Designing a minibinder for a DUF3077 domain-containing protein

The site on this DUF3077 domain-containing protein is a helical surface where leucines, methionines and aromatic rings lie among charged and polar side chains. A binder must cover the oily patches without stranding a charge or crowding a neighbor.

Target sequence: MSGVITHAYTPWLNVDVMSEQECRAALKDLLQEAFAKDQQLIELKIGSHKLNDMLVKLLDLFISENYSKLHAEMKPMAEYLQEQRAAKAARKVH

Starting binder, 86 residues: SLSLREDTSLMIDAFASQYGGGGNAEFFQSARDELDEMSDEELERYAEIADRAQKDPEYRKQVKEMVKNMSPPILLIFVIIAFLSQ

Co-folded model of the target and the binder:
């Protein structure tokens, strides 16, 4: 009596009972899934680099004293800050 | 100084509203976490660095090298502090 426990919760993970054709199909599916995940990771890394490049750009504008362009780039964020300060002040008064 | 932490936190939220789609949400949460871990003294030190960089071109060169070594969440916080400190 063999007491060896095998972990076979899905058909494609239990290669000992799969035909050669079933194994080839499962491998193809796993490779396709791995490729799709890799492409997703590449896209996320590109988005992160774009955000970092924007941050470095803003800092360089500040250090080089190009305040006109820095203020233009920061304007939406500065407006949000002013709105939140005003909202907080209004709640405390009332 | 008293409101620097609060204003920095609100600016992180502002950046998140403009850039926070997709995978960037985790980045902005990391920036909030890093800010919470910073002491008031560290925040004021960043403000002093930014102020000196505006006034001293030779120090600007050092700051440019310094920011290459900052993590992106720390870089966001520094840029915000530099903007708020002018």

All structures and binding changes here come from computation, and none is confirmed by measurement. Each mutant is made from, and compared with, the template: the best binder so far.

Would a mutant with E to R at position 6, Q to R at 18 and L to M at 84 outcompete the template? Prediction: plausibly not; they look evenly matched. In binder helix 1, R6 replaces a salt bridge to target K88 with a like-charge pairing, and position 18 shifts from target M77 to P76. Position 84 still only grazes target L81. Binder K64 gains a hydrogen bond to the target I63 backbone, which may offset the losses.

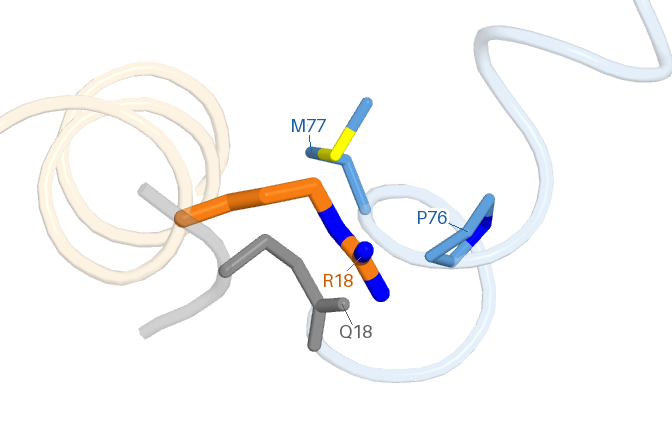
Q to R at position 18 near target P76 and M77, with the old side chain gray, the new one orange and target residues blue. These views use one predicted model apiece and draw its polar contacts as dashes; only those that persist from model to model count as bonds in the text.

With A to L at position 14, Q to K at 18 and Q to K at 54, would the binder lose grip? Prediction: yes, its grip would loosen. In the template, A14 and Q18 lie against target M77, and Q54, in helix 3, against target F62. The mutant has no reliable modelled pose, so added bulk and added charge cannot be told apart.

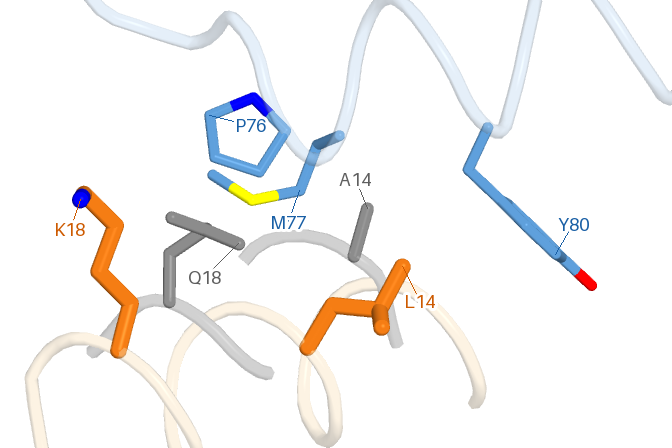
A to L at position 14 and Q to K at 18, with target P76, M77 and Y80.

Is the combination of L to N at position 10, F to L at 15 and K to E at 64 enhancing, neutral or detrimental? Prediction: detrimental. Binder F15 sits among target M54, L58, M74 and M77, L10 meets target L81 and Q84, and K64 meets target I63. No dependable pose emerges. Reduced oily contact could be responsible, as could an acid near target E65.

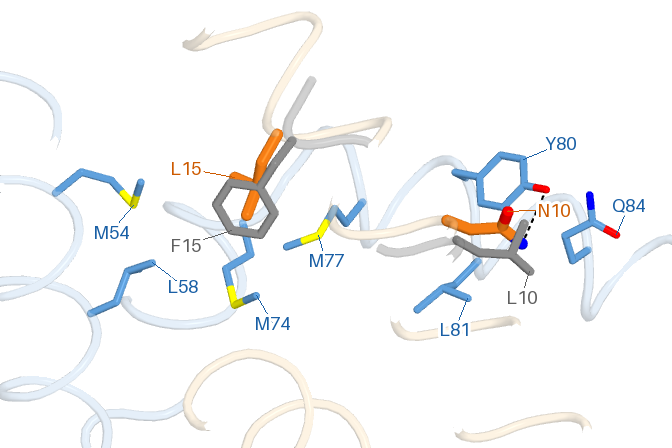
F to L at position 15 and L to N at 10, with target M54, L58, M74, M77 and L81.

Does F to A at position 28 cost any binding? Prediction: yes, binding weakens. This helix 2 ring rests on target L51, and without it the pose becomes uncertain. A methyl group probably cannot cover the leucine as the ring does.

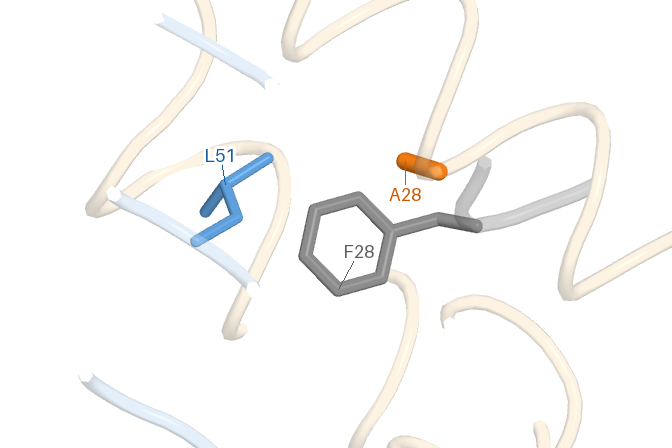
F to A at position 28, with target L51.

Which binds more tightly, the template or a mutant with A to Y at position 53, L to Y at 76 and F to W at 78? Prediction: the template. Binder A53 has no steady target contact, while in helix 5, L76 meets target L55 and F78 brushes target L59. All three grow, so crowding is possible, but there is no trustworthy pose to check.

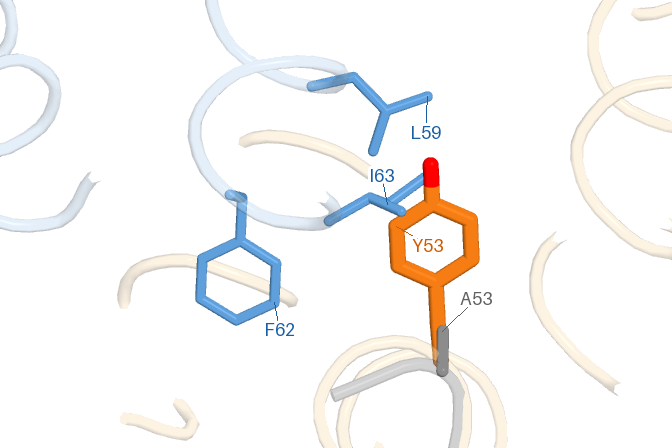
A to Y at position 53, overlaid on the template's pose, with target L59, F62 and I63.

How do M to V at position 11 and F to P at 78 change binding? Prediction: they erode it. Binder M11 normally reaches target M77 and L81. Valine is shorter, and proline may disrupt helix 5. The mutant's placement is unresolved.

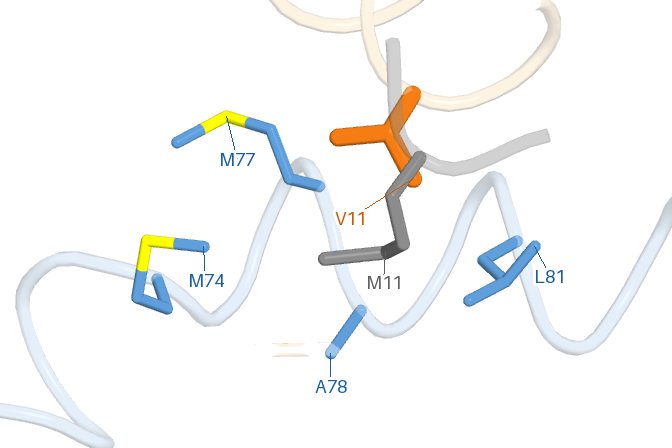
M to V at position 11, with target M74, M77, A78 and L81.

Would M to V at position 11 alone outcompete the template? Prediction: no, plausibly it would lose. Again no convincing pose appears, so proline is not needed for a loss. This template seems to rely on methionine's reach to target M77 and L81.

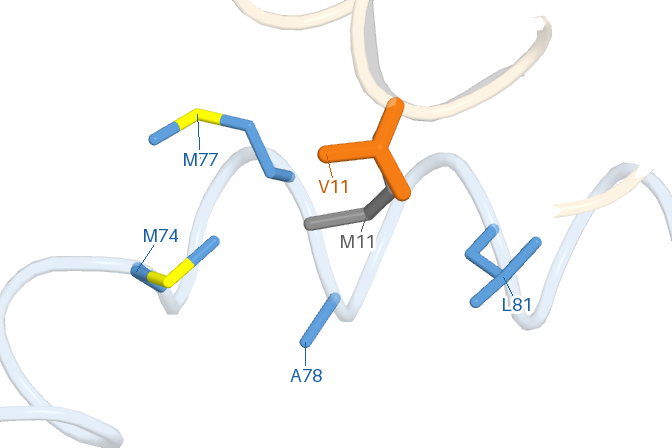
M to V at position 11, with target M77, L81 and their neighbors.

Would F to A at position 15, R to A at 60 and L to M at 76 loosen the binder's grip? Prediction: yes, they would. The alanines remove the ring among the target methionines and the helix 4 salt bridge to target E65, while position 76 alters the side chain facing target L55. With the pose in doubt, no single cause stands out.

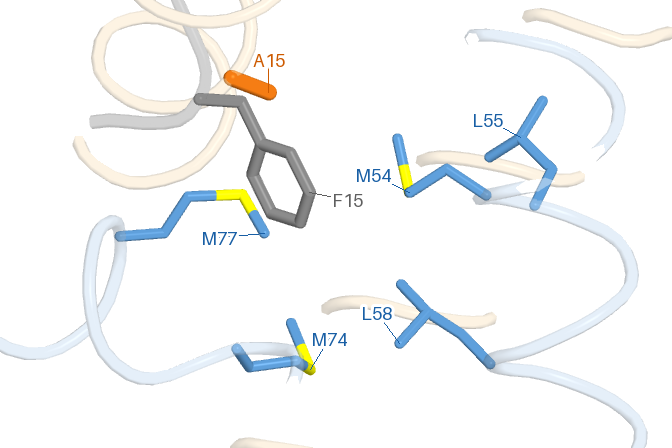
F to A at position 15, with target M54, L55, L58, M74 and M77.

How should Q to N at both positions 54 and 86 be classified? Prediction: neutral. Position 54 leaves target F62 and only grazes target Y67. The binder's terminal residue gives up its contact with target Y67 and its hydrogen bond to target H71. These contacts appear dispensable.

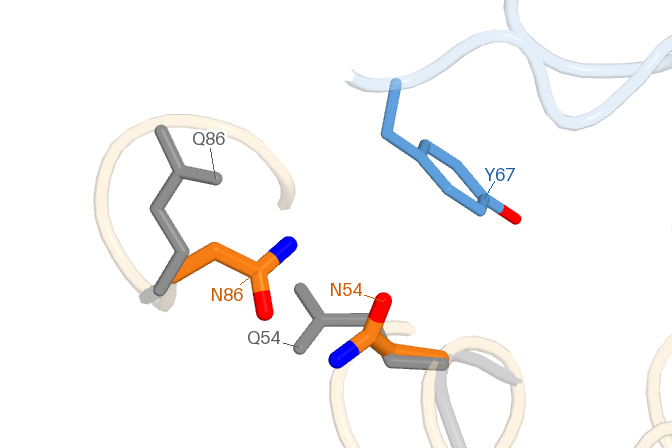
Q to N at positions 54 and 86, with the old binder overlaid on the new pose near target Y67.

Do Q to W at position 54, L to Q at 76 and Q to N at 86 cost any binding? Prediction: yes, binding suffers. No firm pose is found. Since N86 is tolerated in the previous mutant, suspicion falls on a bulky ring near target F62 or a polar amide facing target L55.

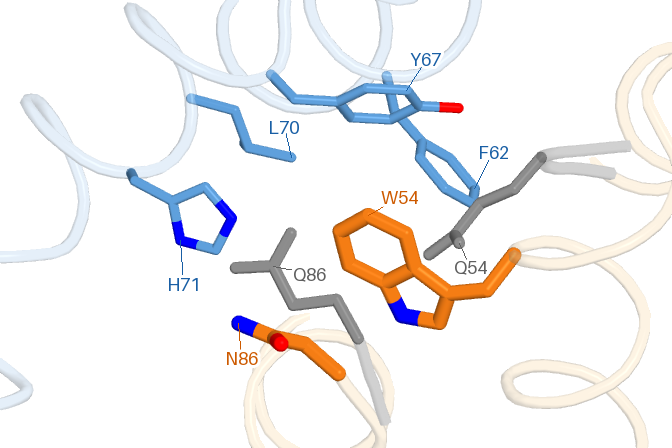
Q to W at position 54 and Q to N at 86, with target F62, Y67, L70 and H71.

Which binds more tightly, the template or the mutant with V to F at position 79? Prediction: the mutant, by a wide margin. From helix 5, valine meets only target L58, whereas phenylalanine spans target L58, L59 and F62, probably filling an underused oily space. Binder K64 also gains a salt bridge to target E65, though helix 1 sheds some contacts. This mutant becomes the template.

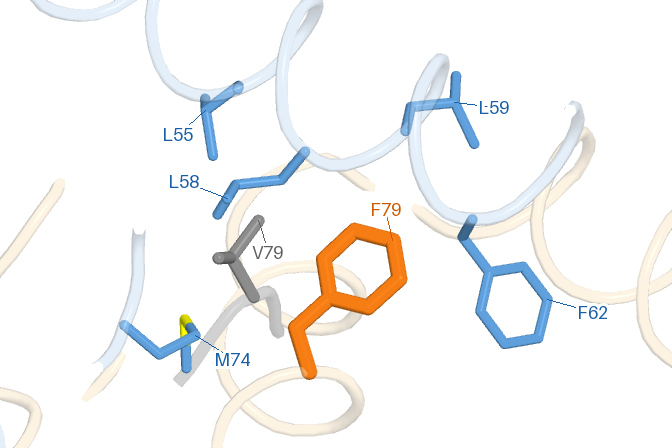
V to F at position 79, with target L55, L58, L59, F62 and M74.

How do F to Y at position 15, R to S at 60 and A to L at 82 change binding? Prediction: they boost it. Binder Y15 keeps the ring's contacts with target M54, M74 and M77. S60 gives up the salt bridge to target E65, while L82 reaches target F62 and L70, where alanine makes no steady contact in this template. Binder F79 also picks up target M74. The credit cannot be divided, and all three carry forward.

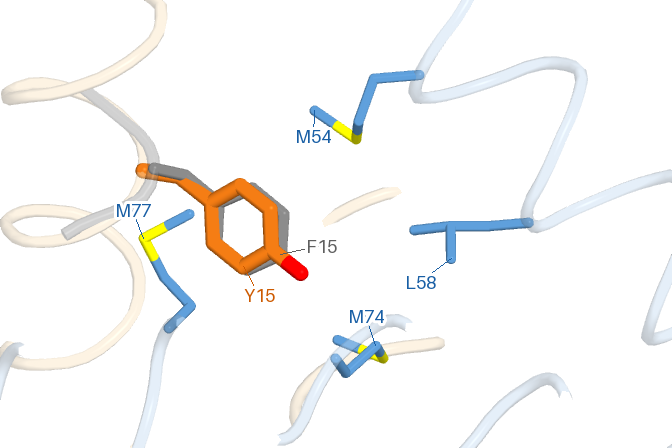
F to Y at position 15, with target M54, L58, M74 and M77.

Would A to L at position 14, Q to K at 18 and Q to K at 54 outcompete this newer template? Prediction: no, plausibly the mutant would lose. Binder L14 extends from target M77 to Y80 and L81, and the lysines keep the glutamines' contacts with target M77 and Y67. Binder M11 loses target A78, but the contacts do not clearly explain the decline.

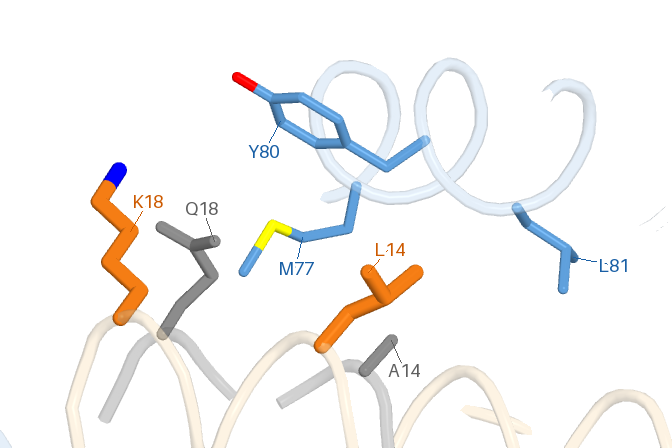
A to L at position 14 and Q to K at 18, with target M77, Y80 and L81.

With L to V at position 10 and Q to V at 18, would the binder lose grip? Prediction: no, its grip stays about the same. Binder V10 keeps target L81 and adds Y80, and V18 still meets target M77. Smaller nonpolar side chains seem adequate here.

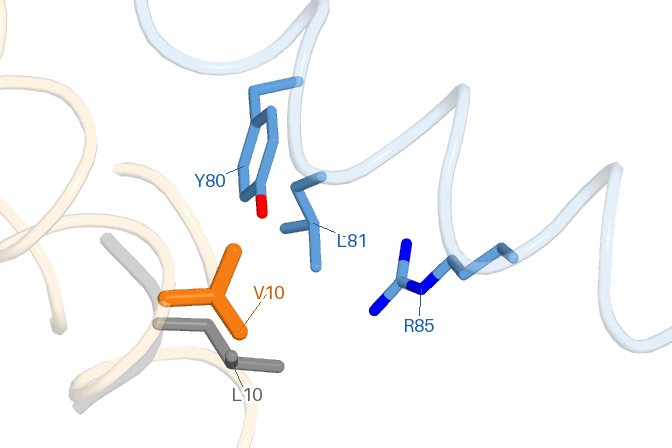
L to V at position 10, with target Y80, L81 and R85.

Taken together, are M to V at position 11, Q to V at 54 and K to L at 68 enhancing, neutral or detrimental? Prediction: neutral. Binder V11 loses target A78 and barely reaches M77 and L81. V54 stays on target Y67, and L68, in helix 4, adds target L59 to its I63 contact. That new packing, or the improved template, may explain why valine at 11 is now tolerated.

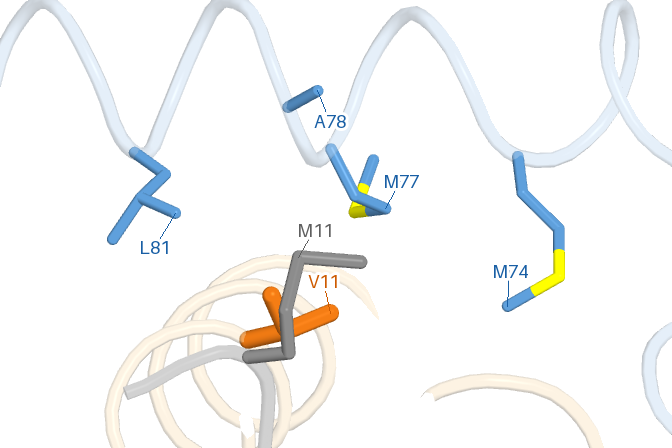
M to V at position 11, with target M74, M77, A78 and L81.

Does L to E at position 82 cost any binding? Prediction: no cost; binding holds. Leucine's packing against target F62 and L70 gives way to a hydrogen bond with target H71, apparently an even trade.

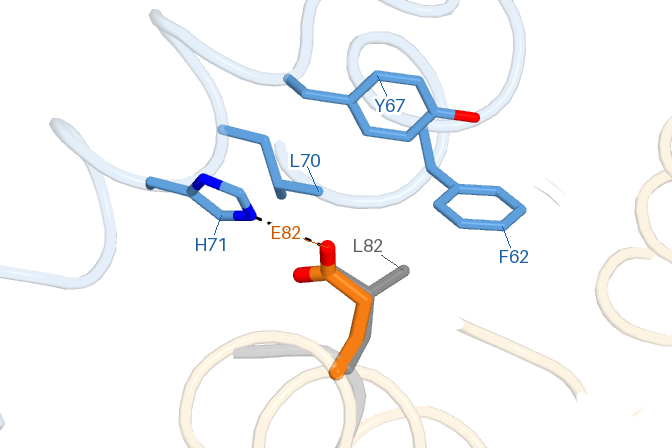
L to E at position 82, with target F62, Y67, L70 and H71.

Which binds more tightly, the template or a mutant with F to L at position 27 and I to L at 80? Prediction: the template. In helix 2, L27 keeps target L51 but no longer reaches L55. Binder L80 still meets target M74, while Y15 loses it. Either mutation could be thinning the oily contact.

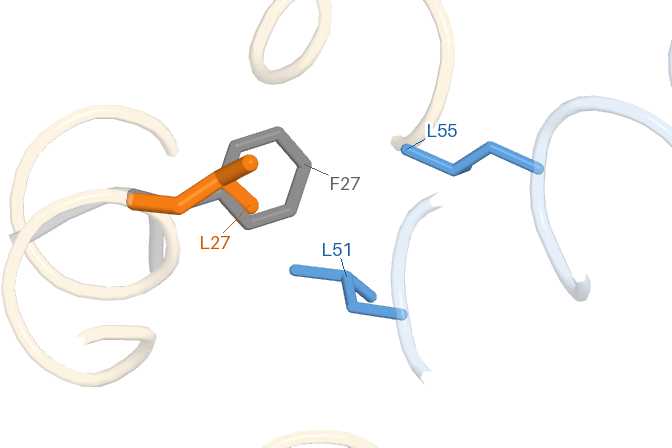
F to L at position 27, with target L51 and L55.

How do L to G at position 10 and S to E at 17 change binding? Prediction: they boost it. Glycine gives up most contact with target L81. Where serine only brushes target Y80, glutamate lies against it and forms a hydrogen bond. The backbone of binder E6 also gains a hydrogen bond to target R85, perhaps because helix 1 settles differently. Neither mutation is tested alone, and both are kept.

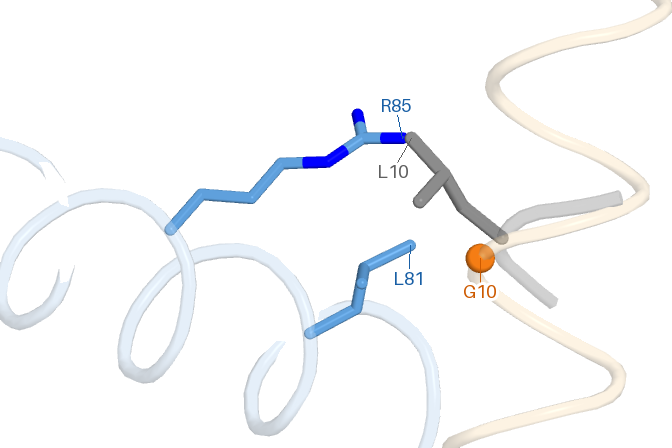
L to G at position 10, with target L81 and R85.

This last mutant is the best overall and is predicted to bind far better than the start. It carries G10, Y15, E17, S60, F79 and L82.

Final binder: SLSLREDTSGMIDAYAEQYGGGGNAEFFQSARDELDEMSDEELERYAEIADRAQKDPEYSKQVKEMVKNMSPPILLIFFIILFLSQ

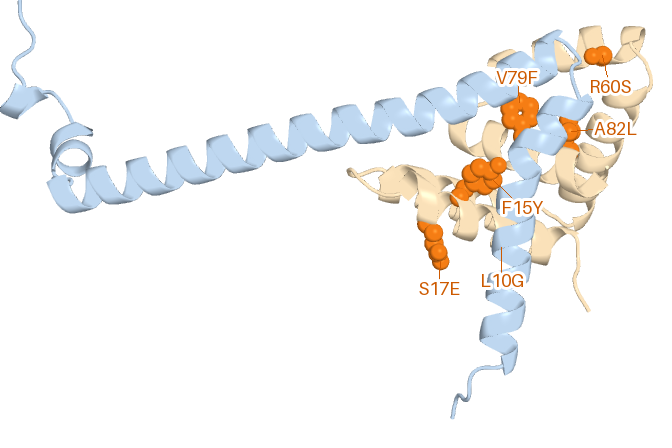
The final complex, target pale blue and binder pale orange, with side chains that differ from the start as orange spheres.

The predictions favor broad aromatic coverage of this target's oily surface. The clearest case is phenylalanine at binder position 79, against target L58, L59, F62 and M74. They also favor keeping a ring at 15 among the target methionines and phenylalanines at 27 and 28 over target L51, though only 28 is tested alone. Binder F83, never varied, covers target H71, M74 and A78, and methionine is the safer choice at 11.

Polar partners suit the margins in the model: binder E17 with target Y80, D7 with target R85, and K64 with target E65. Position 82 accepts leucine or glutamate, and 10 can be small. The predictions argue against shrinking the aromatic side chains and, less firmly, against proline in helix 5, replacing L76, or combining L14 with lysines at 18 and 54.